Designing an antibody against the F5/8 type C domain of Neurexin-4

The surface covered by this binder lay on the F5/8 type C domain of Drosophila melanogaster Neurexin-4. It was built from loops and short stretches of strand, and mixed charged, polar and hydrophobic side chains. The binder was an antibody Fv. Nothing here was measured: every structure and outcome was a computed prediction.

Target sequence: CNQPLMERAVLTATSSLTERGPDKARLNGNAAWTPVENTYNHFLTLDLGDPRMVRKIATMGRMHTDEFVTEYIVQYSDDGEFWRSYVNPTSEPQMFKGNSDGNSIHYNVFEVPIIAQWVRINPTRWHDRISMRVELYGC

Starting heavy and light chains: VH: EVQLVQSGAEVKKPGSSVKVSCKASGYTFTNGYLHWVRQAPGQGLEWIGEIHPEYDETNYNQKFKDRATLTVDKSTSTAYMELSSLRSEDTAVYYCARELVFFFIPGLFDIWGQGTLVTVSS VL: DIQMTQSPSSVSASVGDRVTITCKASQGISSQLAWYQQKPGKSPKLLIYAANKLASGVPSRFSDSGSGTDFTLTISSLQPEDFATYFCQQYYSIPFTFGGGTKVEIK

Modelled complex:
């Protein structure tokens, strides 16, 4: 239960710069999703098509740049309307450490797996500019 | 009962250093950034910097970058702010503050320490 | 650095008055503005953040408005416990910066 889950996923976002839309956020790409503003109110949403067990997330920044997300939280939904934050054992939203450069991959494991169709990522800190590529792993 | 309890007031000479402590209780110390802010007498507030207690990652206001050092001791849930090369204009109340935990929005401080007065005089 | 200019520096008002305080940013901050209350000898207390969200325990007589660079804190009917100094703060980018404060005094 460690397969890449996003091949058939529909990716959407709150906003994006030209040529840096959510469709550019796939991990194997050479671009990234970048919202219009560097603010805390942006989401990259991953519609997996069906409920899946999500065990791990991988992130990268924008290749060959200093634009990358350094911290984010993860939310998930069963209906695409009502969202729950992934939480730590004290029921606080879990802050996930992200990337330290634009090129390197960083992995985070969901100790309690997410079971959902919709997963979204909310960047909370970044270097230079929010830019993100992502993959989910599970079954 | 989330609390940030700071060390007591200090009187220092110009050119010396001060180290202020901030002991946290009632929440997960390593989940989120702790910040330091100062307030000169009768003046507004000035952000000094932030530190992540788990990863020791710091960001400083450029004004203080060469003189301020933020550290943590995870075993005692205590943060420290050291300011070197003190001047009379560094006389202020120094606060530690926690980010609002439900959203982890940098710069929103829901819990503050009681403040530590540092007086710099000849 | 983003400069936060707050006005007035003080206001004298009576219980029941409507009080407004303004805060201007030197550049757009995408409504990433917070308001704090500070009573003498005490640390600041968060009042309002992100699109008029009141912090826990803050009465509904407090509200804010504005966008871009110009923001206003309103106390709709001033109460005795509201006499304090109020600060705006931008949290759009580091360094996080504060307005100079507005002291609300009893007339």
């Amino acid at each position: 239960c460690n397969q890449p889950l996003m091949e058939r996923a529909v990716l959407t976002a709150t906003s994006s710069l030209t040529e840096r839309g959510p469709d550019k956020a796939r991990l194997n790409g050479n671009a990234a999703w970048t919202p219009v503003e560097n603010t805390y109110n942006h989401f990259l949403t991953l519609d997996l098509g069906d409920p899946r067990m999500v065990r791990k997330i991988a992130t990268m920044g924008r290749m060959h740049t200093d634009e990358f997300v350094t911290e984010y939280i993860v939310q998930y939904s069963d209906d695409g309307e009502f969202w729950r934050s992934y939480v730590n054992p004290t029921s606080e939203p879990q802050m996930f450490k992200g990337n330290s450069d634009g090129n390197s991959i960083h992995y985070n494991v969901f100790e309690v797996p997410i079971i959902a169709q919709w997963v979204r990522i909310n960047p909370t800190r970044w270097h230079d500019r929010i830019s993100m590529r992502v993959e989910l792993y599970g079954c | 009962e989330v609390q940030l309890v700071q060390s007591g007031a200090e009187v220092k000479k110009p050119g010396s250093s001060v180290k202020v402590s901030c002991k946290a209780s009632g929440y997960t110390f390593t989940n989120g950034y702790l910040h330091w802010v100062r307030q000169a007498p009768g003046q507004g507030l000035e952000w000094i910097g932030e530190i992540h207690p788990e990863y020791d990652e710091t960001n400083y206001n450029q004004k203080f970058k060469d003189r301020a050092t933020l550290t943590v001791d995870k075993s005692t849930s205590t943060a420290y702010m050291e300011l070197s090369s003190l001047r009379s204009e560094d006389t202020a109340v120094y606060y530690c503050a926690r980010e609002l935990v439900f959203f982890f929005i940098p710069g929103l401080f829901d819990i503050w320490g009681q403040g530590t007065l540092v007086t710099v005089s000849s | 650095d983003i400069q936060m200019t707050q006005s007035p520096s003080s206001v004298s008002a009576s219980v029941g008055d409507r009080v407004t305080i303004t805060c201007k940013a030197s550049q757009g901050i995408s409504s990433q503005l917070a308001w704090y209350q500070q009573k003498p000898g005490k640390s600041p207390k968060l009042l309002i953040y992100a699109a008029n969200k009141l912090a826990s325990g803050v009465p509904s007589r407090f509200s804010d408005s504005g966008s871009g660079t110009d923001f206003t804190l309103t106390i709709s009917s001033l109460q005795p416990e509201d006499f304090a100094t109020y600060f705006c703060q931008q949290y759009y980018s580091i360094p996080f910066t504060f307005g100079g404060g507005t002291k609300v005094e009893i007339k």

Numbering runs sequentially along each chain. Binder residues are marked heavy or light, and all others belong to the target. The starting design, which had no reliable modelled position on the target, served as the first lead.

Trial 1. The edit was heavy valine 101 to leucine, in CDR-H3, where the valine had no assignable contacts. Predicted affinity stayed just as poor. One more carbon did not settle the binder on the target.

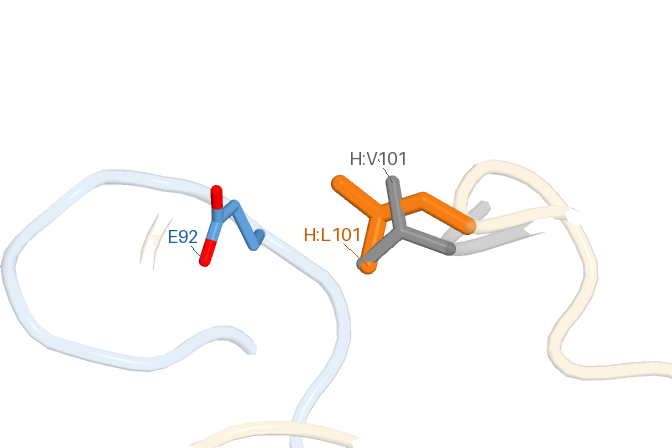
Heavy valine 101 to leucine is shown with the old side chain gray, the new one orange and target Glu92 blue. The close-ups each come from a single predicted structure, whose polar contacts are dashed; the text counts only contacts that most of the models share.

Trial 2. Heavy glutamate 50 to aspartate, in CDR-H2, was paired with heavy valine 101 to tyrosine. Neither old residue had a known partner. The modelled interface was no better, and the shorter acid and added ring left the pose uncertain.

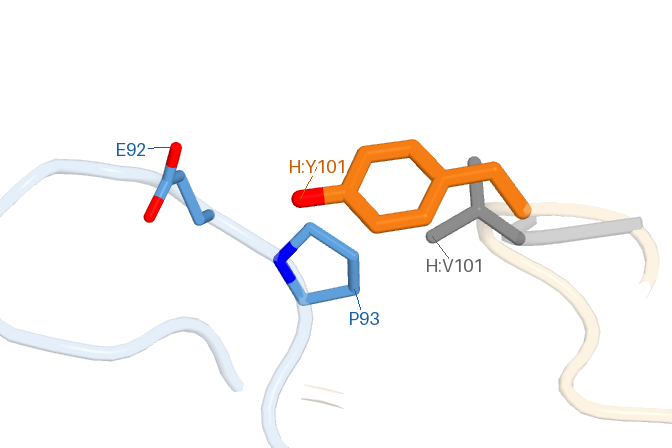
Heavy valine 101 to tyrosine is shown with target Glu92 and Pro93.

Trial 3. Three edits came together, all at positions without defined contacts: heavy proline 106 to aspartate in CDR-H3, light alanine 55 to glutamine in CDR-L2 and light tyrosine 91 to phenylalanine in CDR-L3. Predicted affinity remained poor, with no dependable pose to interpret.

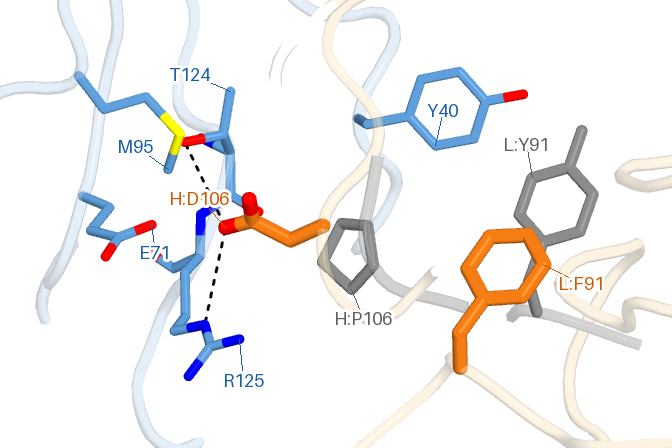
Heavy proline 106 to aspartate and light tyrosine 91 to phenylalanine appear with target Tyr40, Glu71 and Arg125.

Trial 4. Heavy isoleucine 105 to tyrosine replaced a branched CDR-H3 side chain, its partners unknown, with a phenol ring. The modelled interface made no progress, and its position remained unresolved.

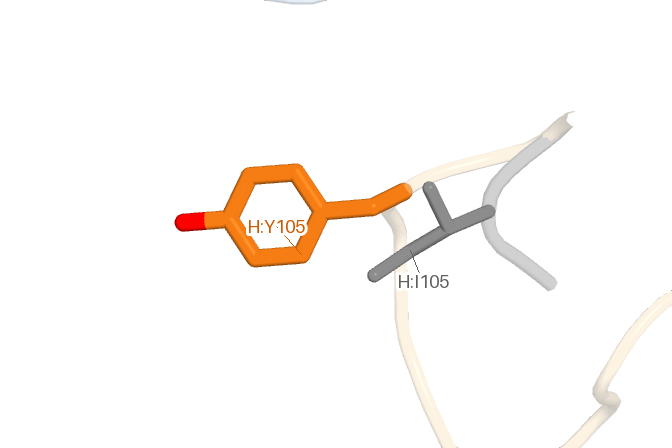
Heavy isoleucine 105 to tyrosine is shown with the old binder laid onto the new pose.

Trial 5. Heavy glutamate 99 to glycine and heavy proline 106 to aspartate moved a negative charge along CDR-H3, while light isoleucine 94 to valine trimmed a CDR-L3 side chain. Predicted affinity was as poor as before. The presumably more flexible heavy loop found no clear placement.

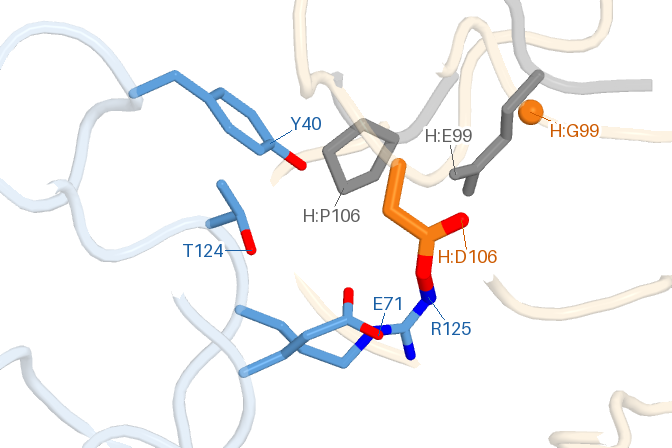
Heavy proline 106 to aspartate and heavy glutamate 99 to glycine appear with target Tyr40, Glu71 and Arg125.

Trial 6. Heavy phenylalanine 102 to isoleucine and heavy phenylalanine 104 to serine removed two CDR-H3 rings, and light serine 30 to lysine added a charge to CDR-L1. This left the modelled interface equally poor and still undefined.

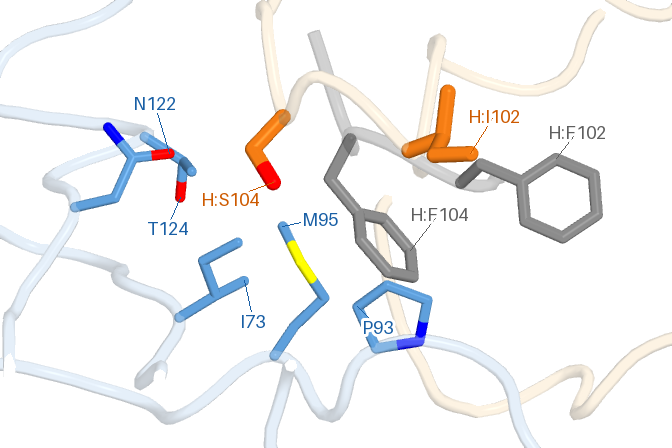
Heavy phenylalanine 104 to serine and heavy phenylalanine 102 to isoleucine appear with target Ile73, Pro93 and Met95.

Trial 7. Heavy tyrosine 27 to asparagine exchanged a CDR-H1 ring, with no established contacts, for a small amide. Predicted affinity did not move, and no trustworthy pose emerged.

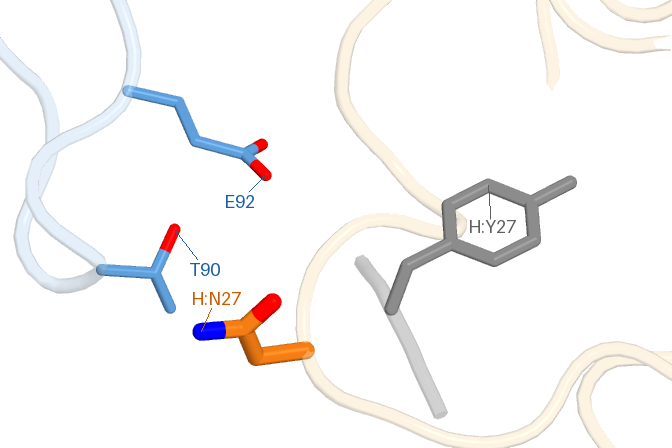
Heavy tyrosine 27 to asparagine is shown with target Thr90 and Glu92.

Trial 8. Heavy proline 106 to leucine lifted a backbone restraint while keeping the position nonpolar. The modelled interface stayed poor, and the leucine could not be assigned a partner.

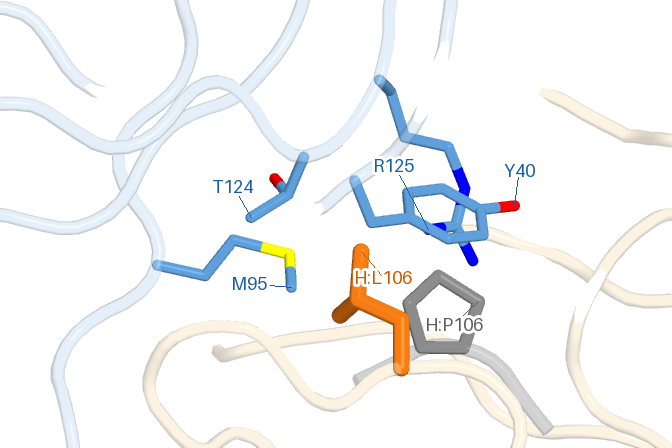
Heavy proline 106 to leucine is overlaid on the new pose with target Tyr40, Met95, Thr124 and Arg125.

Trial 9. Heavy tyrosine 33 to aspartate and heavy glutamate 50 to tyrosine traded a ring and an acid between CDR-H1 and CDR-H2. Predicted affinity was no higher, and the binder's placement was still in doubt.

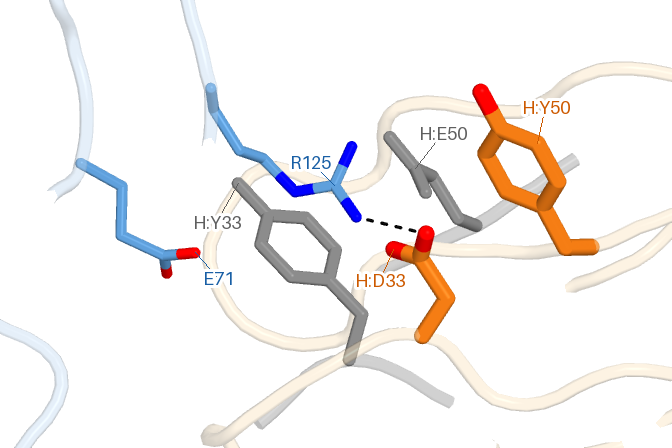
Heavy tyrosine 33 to aspartate and heavy glutamate 50 to tyrosine appear with target Glu71 and Arg125.

Trial 10. Heavy proline 106 to aspartate was tried alone. The modelled interface was as poor as ever, with no credible contacts, and the starting design remained the current lead.

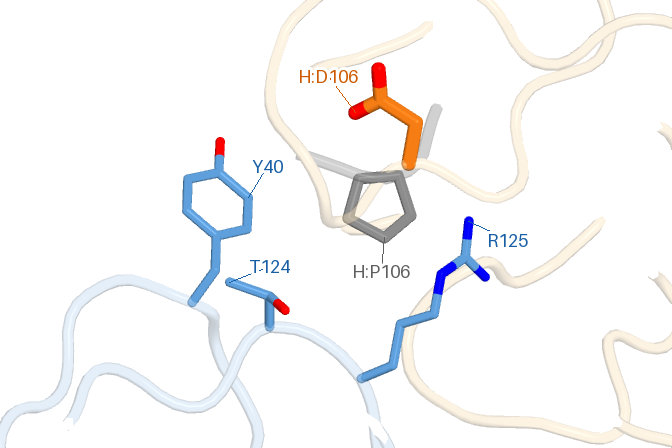
Heavy proline 106 to aspartate is shown with target Tyr40, Thr124 and Arg125.

Trial 11. Heavy histidine 52 to arginine and heavy tyrosine 55 to aspartate put opposite charges into CDR-H2, replacing residues without known partners. Predicted affinity was far higher, and this design became the current lead. The binder now had a defined pose, with salt bridges from heavy Arg52 to Glu71 and from heavy Asp55 to Lys97. Matching an acid and a base on the target probably fixed its orientation, even though heavy Arg52 also lay near the positive Lys97. Neither edit could be credited alone.

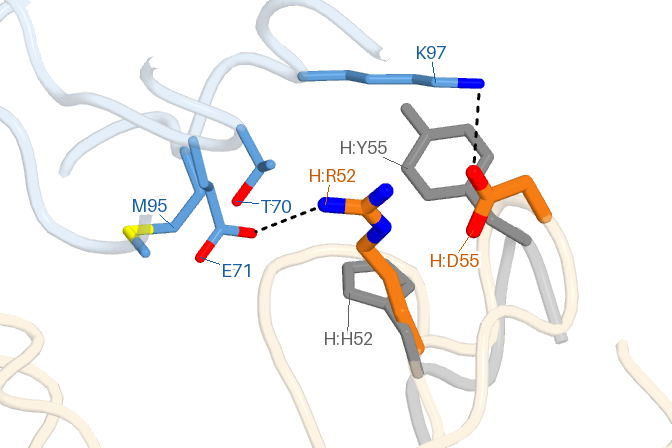
Heavy histidine 52 to arginine and heavy tyrosine 55 to aspartate appear with target Glu71, Met95 and Lys97.

Trial 12. The edits were heavy tyrosine 33 to lysine and heavy proline 106 to glutamate. The tyrosine had rested against Glu71 and Arg125, the proline against Tyr40 and Arg125. The modelled interface deteriorated sharply, and the pose became unreliable. Both old residues had flanked Arg125, so losing their packing, perhaps with repulsion from the new lysine, was a plausible cause.

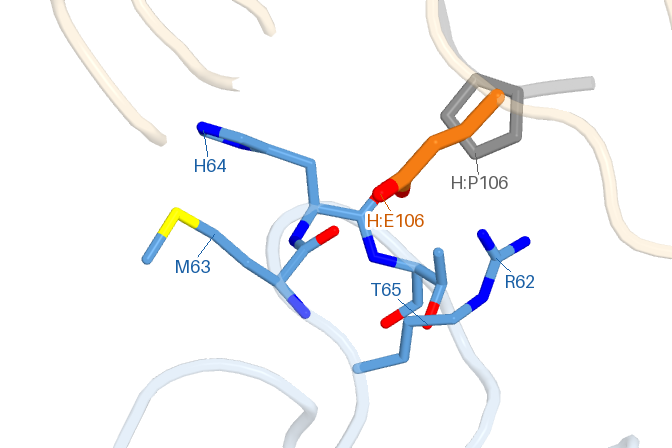
Heavy proline 106 to glutamate is overlaid on the new pose with target Arg62, Met63, His64 and Thr65.

Trial 13. Heavy phenylalanine 104 to tryptophan enlarged a ring that had lain against Pro93 and Met95. Predicted affinity was slightly lower, and the edit was dropped. The tryptophan still touched Pro93 and hydrogen-bonded to its backbone, but left Met95. Heavy Asn31 shifted from Met95 to Gln94, heavy Tyr33 and heavy Arg52 moved against Met95, and heavy Thr28 lost its hydrogen bond to Thr90. Accommodating the larger ring may have cost a little more than the new contacts repaid.

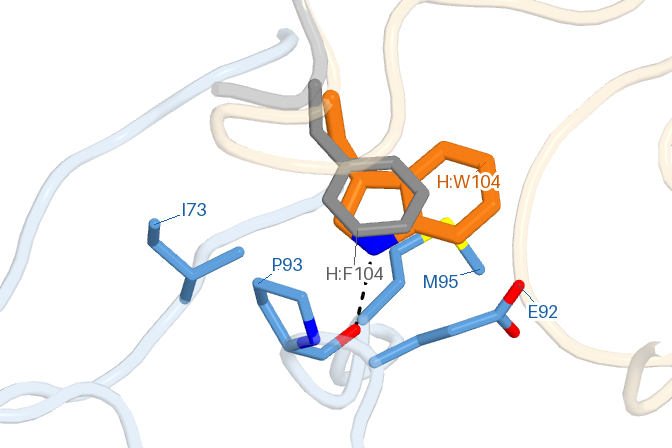
Heavy phenylalanine 104 to tryptophan is shown with target Ile73, Glu92, Pro93 and Met95.

Trial 14. Heavy phenylalanine 104 to isoleucine removed the same ring from Pro93 and Met95. Predicted affinity was about the same, and the current lead stood. The isoleucine kept both contacts, while light Ser30 gained a hydrogen bond to Glu37 and light Gln32 parted from Thr39. This nonpolar patch apparently accepted a branched hydrocarbon as readily as a ring.

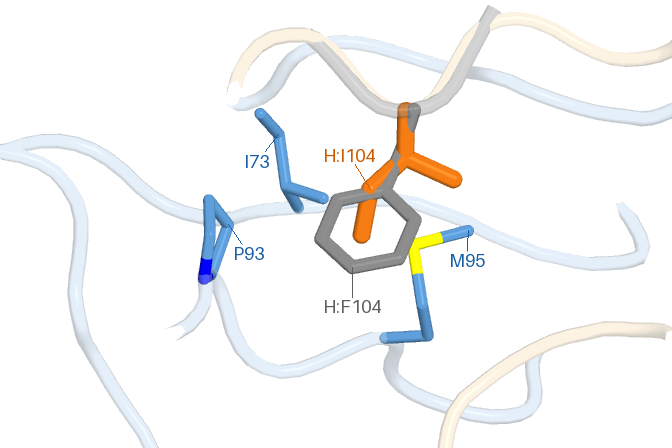
Heavy phenylalanine 104 to isoleucine is shown with target Ile73, Pro93 and Met95.

Trial 15. Heavy phenylalanine 104 to tyrosine came with heavy proline 106 to valine. The phenylalanine had covered Pro93 and Met95, the proline Tyr40 and Arg125. The modelled interface deteriorated, and neither edit was kept. The tyrosine lay elsewhere, among Phe43, Gln75, Arg120 and Asn122, hydrogen-bonding to the last three. The valine touched Tyr40 and Thr124, and heavy Phe103 gained contacts, but heavy Thr28 lost its bond to Asn88. The hydroxyl may have drawn the loop toward polar partners at the expense of overall fit, though removing the proline could also have reshaped it.

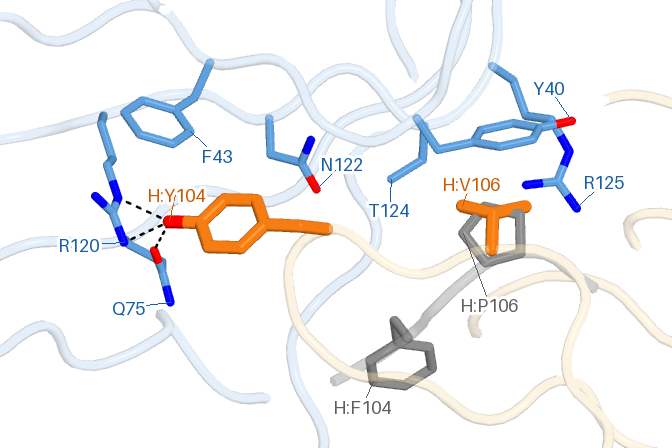
Heavy phenylalanine 104 to tyrosine and heavy proline 106 to valine are overlaid on the new pose with target Tyr40, Gln75 and Arg120.

Trial 16. Heavy glutamate 99 to threonine was combined with heavy phenylalanine 103 to leucine, both in CDR-H3. The glutamate had formed a salt bridge with Arg125, whereas the phenylalanine had no consistent partner. Predicted affinity was far lower, and the pair was discarded. No dependable pose survived. A small polar threonine may have offered nothing in place of the bridge, or the phenylalanine may have supported the loop's shape.

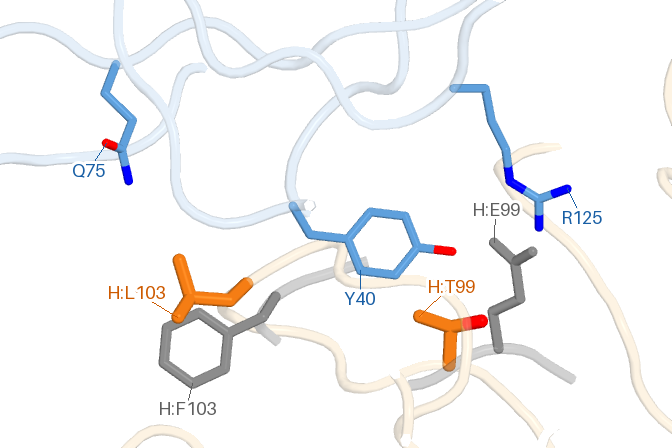
Heavy phenylalanine 103 to leucine and heavy glutamate 99 to threonine appear with target Tyr40, Gln75 and Arg125.

Trial 17. The edits were heavy aspartate 55 to tyrosine, heavy glutamate 99 to leucine and light isoleucine 94 to leucine. The acids had paired with Lys97 and Arg125 respectively, and the isoleucine had no lasting contact. Predicted affinity held roughly level, so the current lead was retained. Heavy Tyr55 leaned on Lys97, heavy Leu99 met Met95, and light Leu94 grazed Arg125. Heavy Arg52 also gained a hydrogen bond to the Met95 backbone. These contacts seemed to offset the two lost salt bridges, suggesting that neither bridge was indispensable.

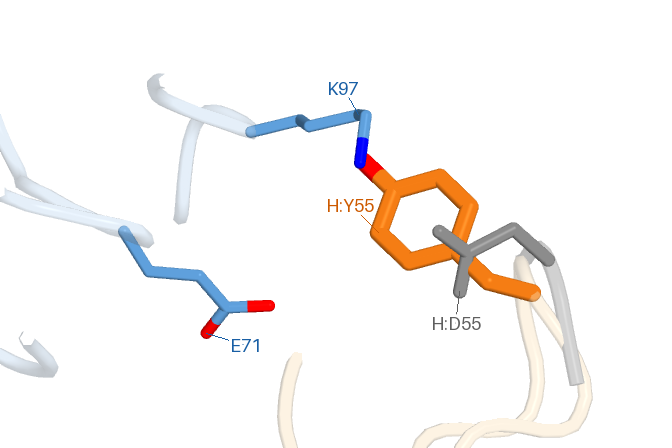
Heavy aspartate 55 to tyrosine is shown with target Glu71 and Lys97.

Trial 18. Heavy proline 106 to aspartate was joined by heavy phenylalanine 109 to lysine, also in CDR-H3, and light isoleucine 94 to glutamine. Only the proline had steady contacts, with Tyr40 and Arg125. The modelled interface improved, and all three edits entered the current lead. The new side chains hardly met the target: heavy Asp106 brushed Pro93, light Gln94 brushed Arg125, and heavy Lys109 had no regular partner. The pose shifted, however, taking heavy Phe104 from Met95 to Tyr40, bringing heavy Ile105 against Ile73 and adding a backbone hydrogen bond from heavy Thr28 to Thr90. The gain probably came from this rearrangement and could not be assigned to one edit.

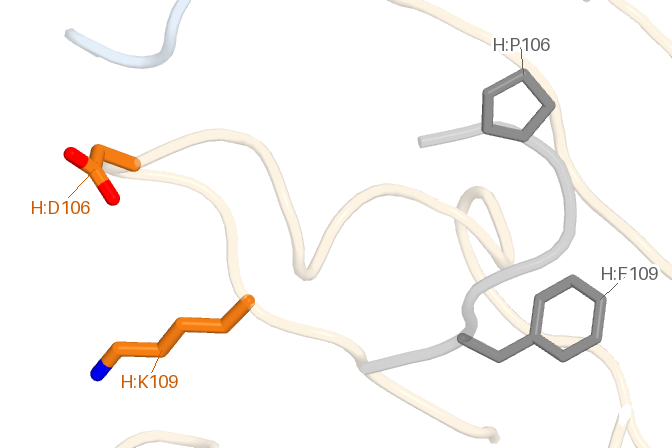
Heavy proline 106 to aspartate and heavy phenylalanine 109 to lysine are shown with the old binder laid onto the new pose.

Trial 19. Heavy histidine 35 to glutamine changed a CDR-H1 residue that had only just reached Arg125. Predicted affinity was higher, and the edit was kept. The glutamine touched Arg125 just as lightly. Heavy Val101 gained contact with Thr124, while heavy Ile105 left Met95 and Thr124 and light Gln32 left Tyr40. These contacts did not clearly explain the gain.

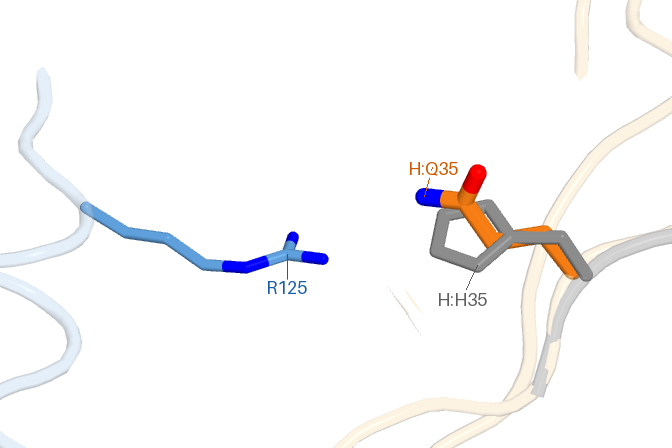
Heavy histidine 35 to glutamine is shown with target Arg125.

The best design overall carried the edits of trials 11, 18 and 19. Its interface was modelled with confidence, and its predicted affinity was far higher than at the start.

Final heavy and light chains: VH: EVQLVQSGAEVKKPGSSVKVSCKASGYTFTNGYLQWVRQAPGQGLEWIGEIRPEDDETNYNQKFKDRATLTVDKSTSTAYMELSSLRSEDTAVYYCARELVFFFIDGLKDIWGQGTLVTVSS VL: DIQMTQSPSSVSASVGDRVTITCKASQGISSQLAWYQQKPGKSPKLLIYAANKLASGVPSRFSDSGSGTDFTLTISSLQPEDFATYFCQQYYSQPFTFGGGTKVEIK

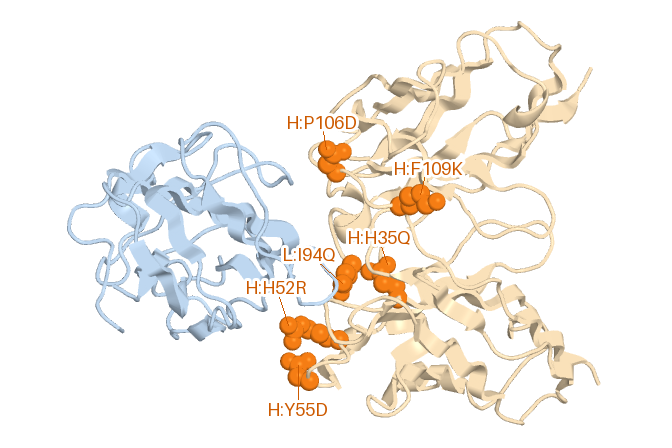
The final complex is shown with the target pale blue, the binder pale orange and the side chains changed from the start as orange spheres.

The predictions favored a binder that met the target's charges with opposite ones. In the final model, heavy Asp55 and heavy Glu57 paired with Lys97, heavy Glu50 and heavy Glu99 with Arg125, and heavy Arg98 with Glu92. The largest gain came with arginine at heavy 52 and aspartate at heavy 55 together, although that arginine ended up against Lys97 without its bridge to Glu71. Tyrosine at heavy 55 and leucine at heavy 99 were tolerated in one combination.

They also favored nonpolar CDR-H3 side chains, at heavy 101, 102, 104, 105 and 108, over Tyr40, Pro93, Met95 and Thr124, and a tyrosine ring at heavy 33 against Arg125. Small polar residues at heavy 28 and 31 hydrogen-bonded along the loop from Asn88 to Met95, and light Gln32 rested on Thr39 and Trp126. Glutamine at heavy 35 seemed to help indirectly, as did the combination of heavy Asp106, heavy Lys109 and light Gln94.

At heavy 104, the predictions favored phenylalanine or isoleucine slightly over tryptophan. The pairs to avoid were tyrosine at heavy 104 with valine at heavy 106 and, above all, lysine at heavy 33 with glutamate at heavy 106, or threonine at heavy 99 with leucine at heavy 103.